Scientist: The target is the bifunctional precorrin-2 dehydrogenase/sirohydrochlorin ferrochelatase of Peptostreptococcus porci, possibly just one domain: MFFPMMIDIEQMKVLIVGGGKIAYRKYNNVAMYANNITIVAKSFNESFLKEEFLKDNTDVKLLEKGFELSDLDGYDMVYAATDDRALNMAISEHCHSKKILVNSVDNHENSSFINMG

The starting binder is a nanobody: QVQLQESGGGLVQPGGSLRLSCAASGTDSSLKSVGWYRQAPGKERELVASILRSGRIIYAESVEGRFTISRDNVKNTLYLQMNSLKPEDTAMYYCRDYDTDSWGQGTQVTVSS

Co-folded model of the target and the binder:
């Protein structure tokens, strides 16, 4: 059951898993509040590769690699934002077992937090 | 490091059955969060079925009720029982370990009309 609260995420380590349009939208929302954001994907949608995005978002870390569940370790907050719902669920299960905050973009039942709005 | 080897593919008539196997080996060969994917010619690879560390099972809508995923932790093997096969099920089938992002080489399933 979700409890409404305001959390200061400025100093949190945030990981976004996925490189598509959904991941791009999540980044833009969370970047207004967090300073330490990493995005991991095998490939990145064209929106991430535009010169104007890269120029305006110099602090974000884009990791182009195969994703392993151990990549989640050490993060405070994770967005499971891939187009593969089974992978998103596997990410969510790993995060729950490690008490990492997770938002699964395809199902609130797999999330430990949701963003209002 | 995990290595995955699929087997059990072949040619079958519509309405037939096949059982795919995926044997895991290597230093981290535990099959905890695993799944089957398939790729037909000219199409993107798609999820078929997954079984997660919790035991939660996920099926693609197109195969639900016809396919059954299971695993044997003693044999370190993932299975896919495919019943009531249709020409649309024709594809290369791959197993995947989510923990290590490891993929097998695939096994071909062909359902002839």
């Amino acid at each position: 059951m979700f409890f409404p609260m305001m959390i200061d995420i400025e100093q949190m380590k945030v990981l976004i898993v996925g490189g598509g349009k959904i991941a791009y939208r999540k980044y833009n929302n969370v970047a207004m509040y967090a300073n330490n954001i990493t995005i991991v994907a095998k490939s990145f949608n064209e929106s991430f590769l535009k010169e104007e995005f890269l120029k305006d978002n110099t602090d974000v870390k884009l990791l182009e690699k195969g994703f392993e569940l151990s990549d989640l370790d050490g993060y405070d907050m994770v967005y499971a934002a891939t187009d593969d719902r089974a992978l998103n669920m596997a990410i969510s299960e790993h995060c729950h077992s490690k008490k990492i905050l997770v938002n699964s973009v395809d199902n609130h039942e797999n999330s430990s937090f949701i963003n209002m709005g | 490091q995990v290595q995955l080897q699929e087997s059990g593919g072949g040619l079958v008539q519509p309405g037939g059955s096949l059982r795919l196997s995926c044997a895991a080996s290597g230093t981290d060969s535990s099959l905890k969060s695993v799944g089957w994917y398939r790729q037909a010619p000219g199409k993107e690879r798609e999820l078929v079925a997954s079984i997660l560390r919790s035991g939660r099972i996920i099926y693609a809508e197109s195969v639900e009720g016809r396919f059954t995923i299971s695993r044997d932790n003693v044999k370190n093997t993932l299975y896919l029982q495919m019943n009531s096969l249709k020409p649309e099920d024709t594809a290369m089938y791959y197993c995947r370990d989510y923990d290590t992002d490891s993929w097998g080489q695939g096994t071909q399933v062909t359902v002839s009309s």

Numbering each chain sequentially, without an antibody scheme, how does it sit?

Colleague: All structures and outcomes here are computed, not measured. CDR2 residues L52 and I58, with Y98 of CDR3, cover a target helix bearing A86, L87, M89, A90 and E93. The binder's Y37 and R96 hold target D84, while its D99 pairs backbones with target L69.

Scientist: Binder S54 hydrogen-bonds to target E93, and Y98 rests on target L87 and A90. Is binding lower or higher after S54G and Y98I?

Colleague: Lower, as predicted, so the start remains our baseline. G54 keeps only the backbone bond, and I98 reaches only target L87. Either loss could matter.

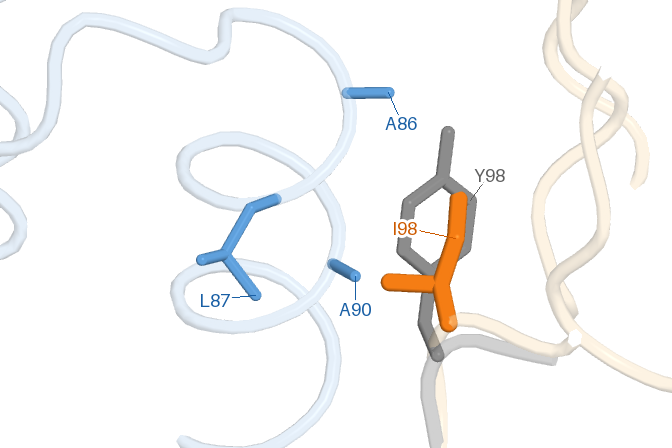
Y98I near target A86, L87 and A90, with the old side chain gray, the new orange and the target blue. Throughout, dashed lines are the polar contacts of just the one model drawn; some don't hold up in repeat predictions, and the text doesn't count them.

Scientist: R56 touches target M89 and hydrogen-bonds to target N110; D99 has that backbone pairing. Do R56N and D99E leave binding unchanged?

Colleague: No, predicted binding rises, making this the baseline. N56 hydrogen-bonds to target E93, and E99 keeps the pairing. The new bond may help, though neither mutation is isolated.

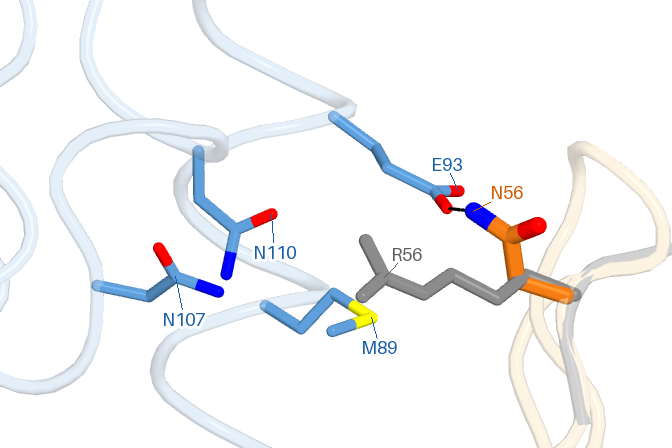
R56N near target M89, E93, N107 and N110.

Scientist: L52 covers target M89, A90 and E93, beside Y98 on the helix. Do L52M and Y98D improve recognition?

Colleague: No, predicted recognition worsens sharply, and no reliable pose emerges. A carboxylate against nonpolar target L87 and A90 is a plausible cause.

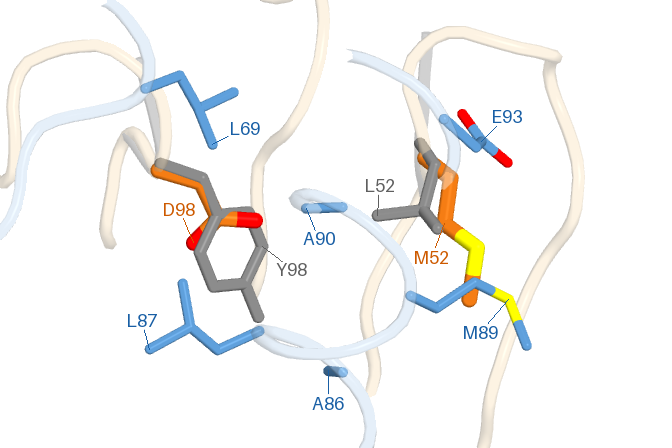
L52M and Y98D overlaid on the earlier pose, near target L87, M89 and A90.

Scientist: Y59 makes a backbone bond to target R85, and T100 grazes target E68. Are Y59E and T100W worth it?

Colleague: Not for binding; little change is expected, so the baseline stays. Both contacts persist, probably because neither depends much on the side chain.

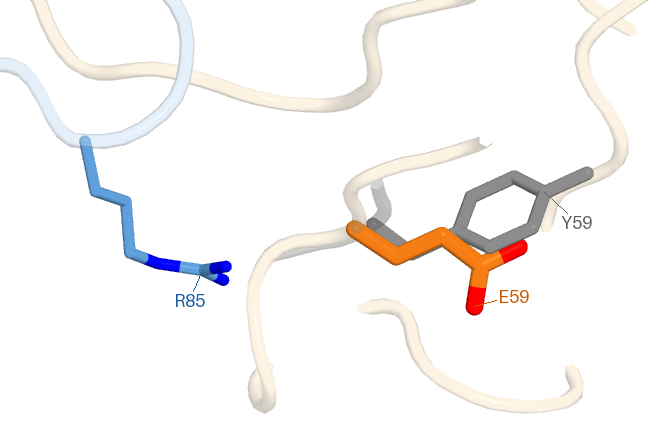
Y59E near target R85.

Scientist: R53 brushes target E93, which N56 bonds to. How does the mutant with R53V and N56W fare against the baseline?

Colleague: Far worse in prediction, with no dependable placement. Tryptophan may be too bulky to replace asparagine's bond, but R53V could contribute.

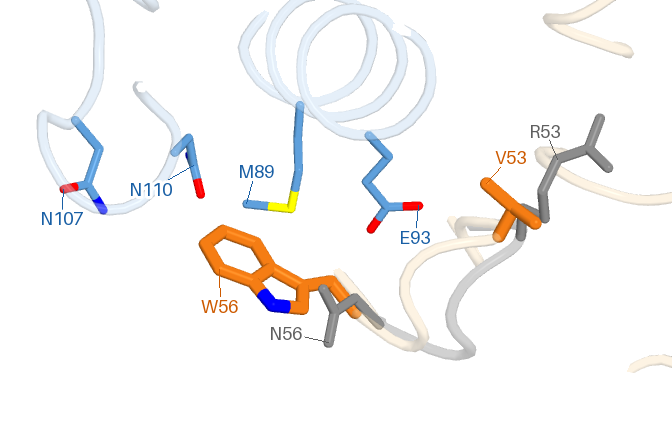
N56W and R53V overlaid on the earlier pose, near target M89, E93 and N110.

Scientist: L52 lies on the helix, and D101 forms a salt bridge with target K42. Is binding lower or higher after L52Y and D101F?

Colleague: Predicted binding is lower. Y52 adds packing and a hydrogen bond at target A86, which I58 leaves, and F101 lies against target K42, G66 and F67. Burying the tyrosine hydroxyl may be costly, but the contacts don't settle it.

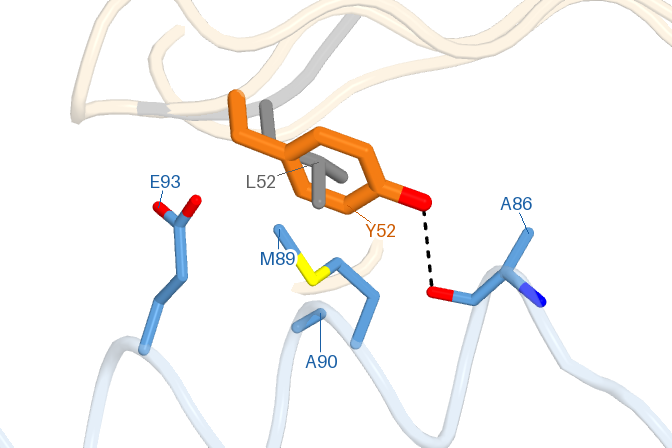
L52Y near target A86, M89, A90 and E93.

Scientist: V34 has no lasting contact, E99 pairs with target L69, and D101 with target K42. Do V34A, E99D and D101E leave binding unchanged?

Colleague: No, computed binding drops steeply. Both pairings survive, but N56 loses target E93 and Y98 loses target L87. Perhaps shrinking V34 unsettles the support beneath the loops.

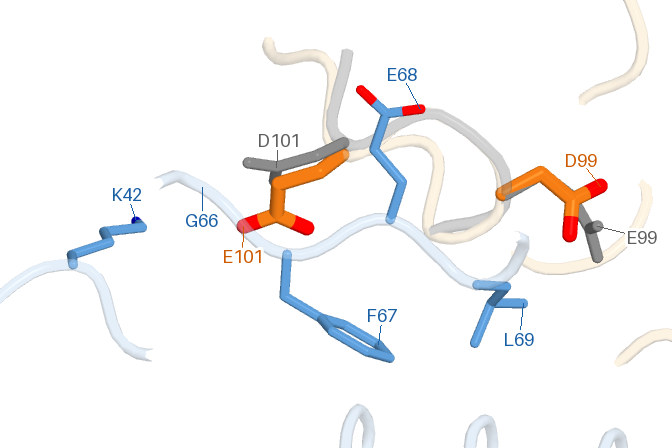
D101E and E99D near target K42, F67 and L69.

Scientist: Take L52 on the helix again, and R53, skimming target E93. Do L52F and R53Y improve recognition?

Colleague: Yes, modelled recognition improves, and both carry forward. F52 keeps leucine's contacts and, along with Y98, takes over target A86 from I58. Y53 makes a backbone bond to target E93. A broad, nonpolar ring probably suits the surface around the small alanines, though either mutation may help.

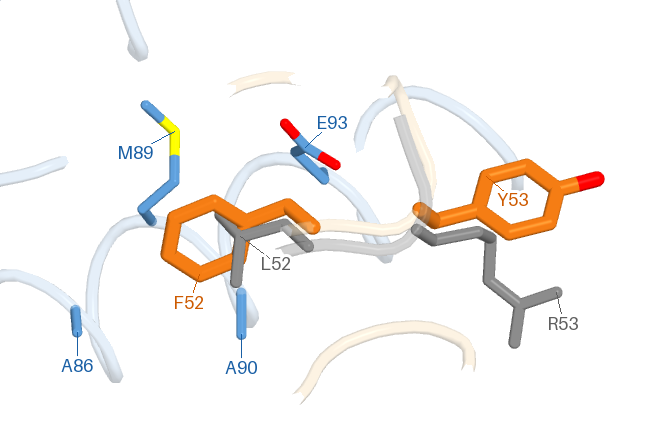
L52F and R53Y near target A86, M89, A90 and E93.

Scientist: L31 has no steady partner, F52 spans the helix, and I58 touches target M89. Are L31F, F52S and I58L worthwhile?

Colleague: Probably not; binding is predicted to fall. S52 hydrogen-bonds to target E93, N56 loses that bond, and L58 moves onto target R85 and A86. Losing the ring's coverage likely hurts.

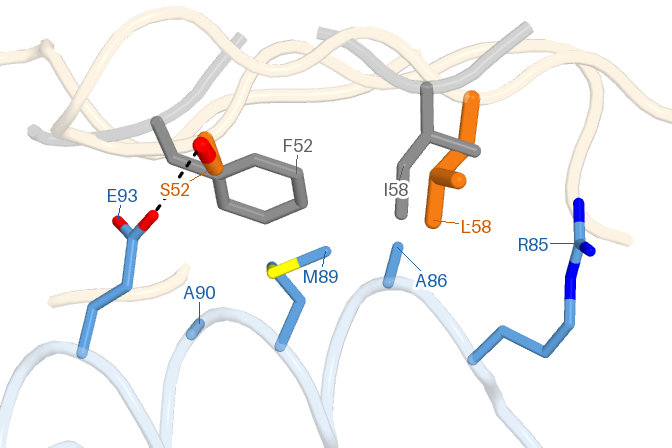
F52S and I58L near target R85, A86, M89 and E93.

Scientist: E99 bonds to and leans on target L69, while D101 bridges to target K42. How do E99R and D101F fare?

Colleague: Worse, by prediction. R99 keeps those contacts, and F101 trades the salt bridge for packing on target K42 and G66. The more positive loop or an exposed phenyl ring might be responsible.

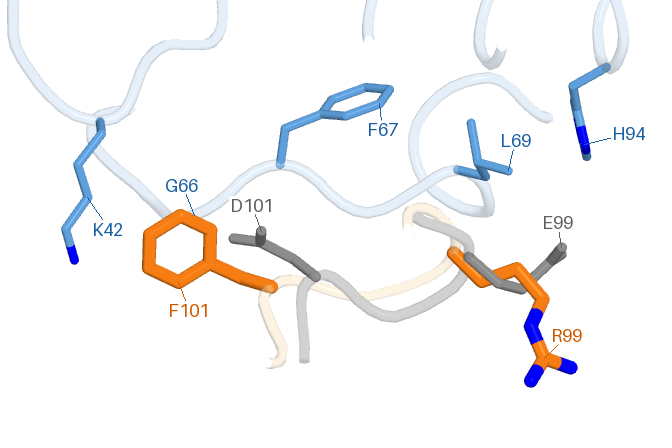
D101F and E99R near target K42, G66 and L69.

Scientist: Y59 has its backbone bond to target R85, and Y98 covers target A86, L87 and A90. Is binding lower or higher after Y59N and Y98R?

Colleague: Much lower in prediction, without a trustworthy pose. Since position 59 tolerates glutamate, charge on the nonpolar patch is again the likelier cause.

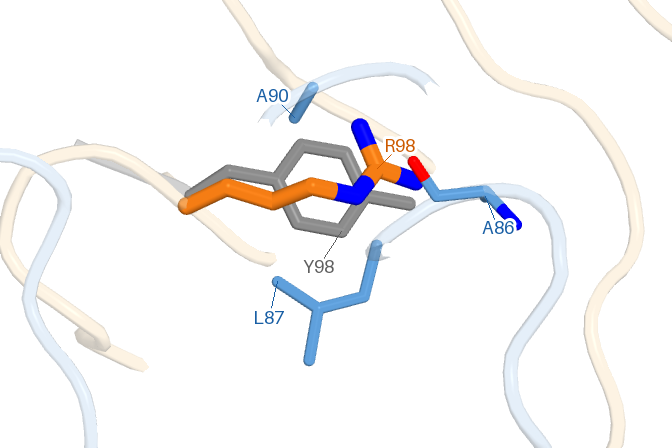
Y98R overlaid on the earlier pose, near target A86, L87 and A90.

Scientist: With Y98 on that patch and T100 just reaching target E68, do Y98F and T100N leave binding unchanged?

Colleague: Yes, essentially unchanged as computed, and neither is kept. The contacts hold, suggesting the ring at 98 matters more than its hydroxyl.

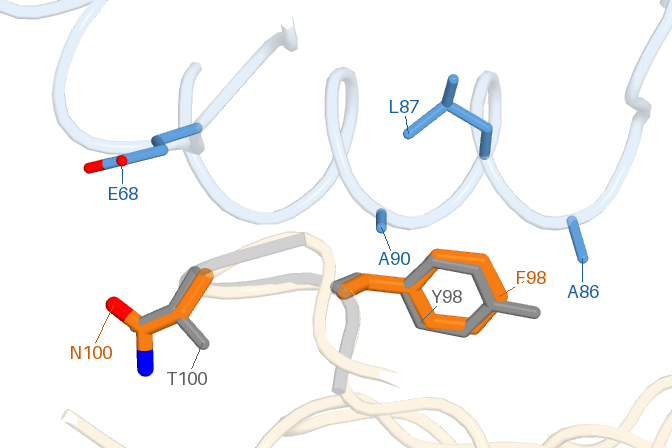
Y98F and T100N near target E68, A86, L87 and A90.

Scientist: S50 grazes target A86, and Y53 has a backbone bond to target E93. Do S50Y and Y53N improve recognition?

Colleague: No, predicted recognition is far poorer, and the placement is uncertain. Tyrosine may not fit where serine sits, although Y53N could share the blame.

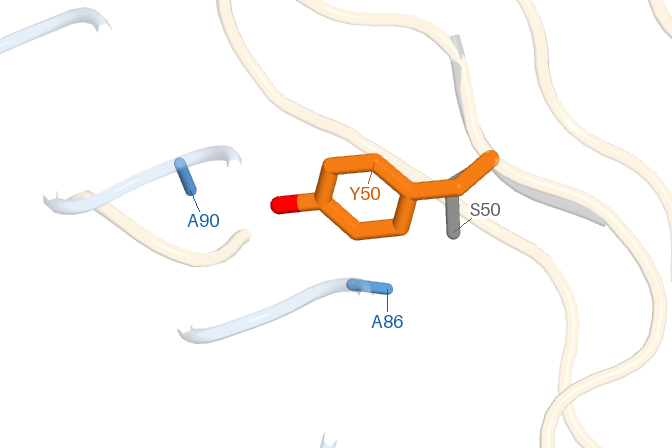
S50Y overlaid on the earlier pose, near target A86 and A90.

Scientist: F52 covers the helix, and E99 sits against target L69. Are F52M and E99G worth making?

Colleague: Not for binding; about the same is expected, so the baseline stands. M52 covers the same residues, and G99 retains the backbone pairing, which needs no side chain. Extra packing by I58 may offset the loss of Y53's bond and E99's packing.

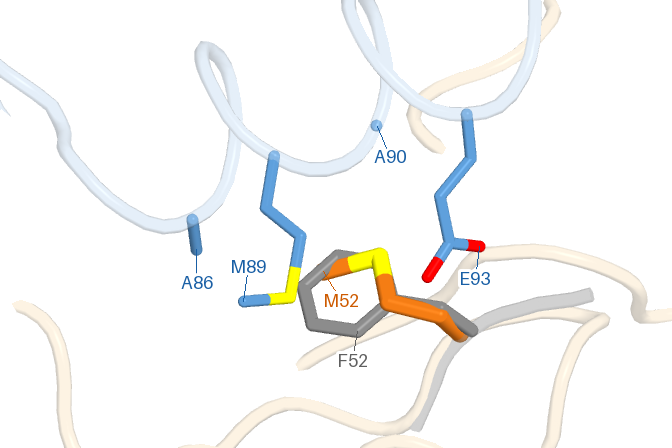
F52M near target A86, M89, A90 and E93.

Scientist: D28 and I57 lack steady contacts, and D101 bridges to target K42. How do D28I, I57L and D101G fare?

Colleague: Better in prediction, giving a new baseline. G101 merely brushes target F67, I58 regains target A86, and Y53 loses its backbone bond. The salt bridge appears dispensable, but these contacts don't explain the gain.

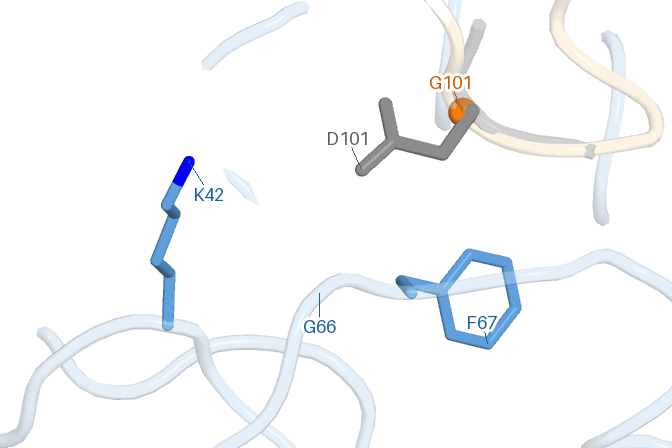
D101G near target K42, G66 and F67.

Scientist: S33 skims target A90 and E93, and I58 rests on target A86 and M89. Is binding lower or higher after S33P and I58V?

Colleague: Far lower, as modelled. P33 presses on target L69 and A90, V58 hardly reaches the helix, and the pose shifts, costing N56's bond and E99's packing. Proline's rigidity or valine's shorter reach could be responsible.

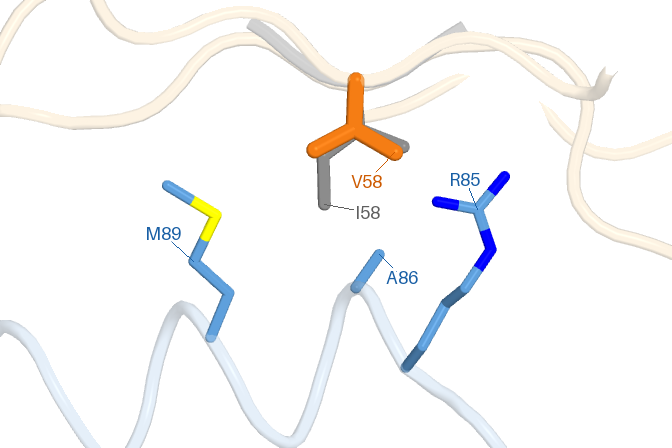
I58V near target R85, A86 and M89.

Scientist: Which design is best overall?

Colleague: The one carrying D28I, L52F, R53Y, R56N, I57L, D99E and D101G. Its interface is confidently modelled, and it is predicted to bind far better than the start: QVQLQESGGGLVQPGGSLRLSCAASGTISSLKSVGWYRQAPGKERELVASIFYSGNLIYAESVEGRFTISRDNVKNTLYLQMNSLKPEDTAMYYCRDYETGSWGQGTQVTVSS

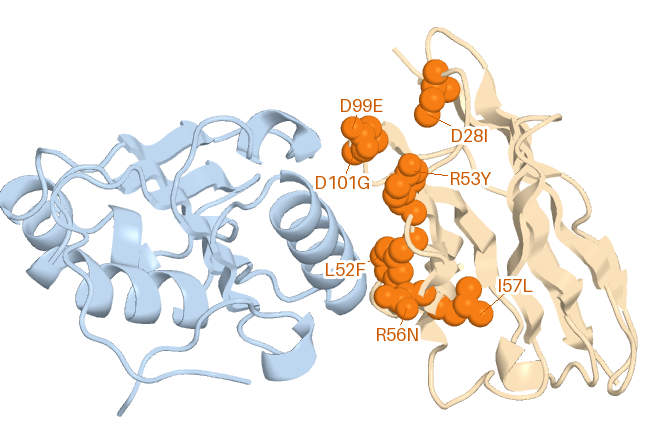
The final complex, target pale blue and binder pale orange, with side chains changed from the start as orange spheres.

Scientist: What does this target want from a binder?

Colleague: The predictions favor nonpolar cover over its helix: phenylalanine or methionine at binder position 52, tyrosine or phenylalanine at 98, and isoleucine at 58. Small polar S54 and N56 suit target E93. Binder Y37 and R96 hold target D84, and L47 lies on target R85 and A86, though no mutant tests them. Binder positions 59 and 99 bond through the backbone and tolerate some variety, and 101 needs no salt bridge.

The predictions disfavor charge at 98, serine or tyrosine at 52, bulky rings at 50, 56 or 101, proline at 33 and alanine at 34. Every mutant combines mutations, so each of these assignments remains an inference.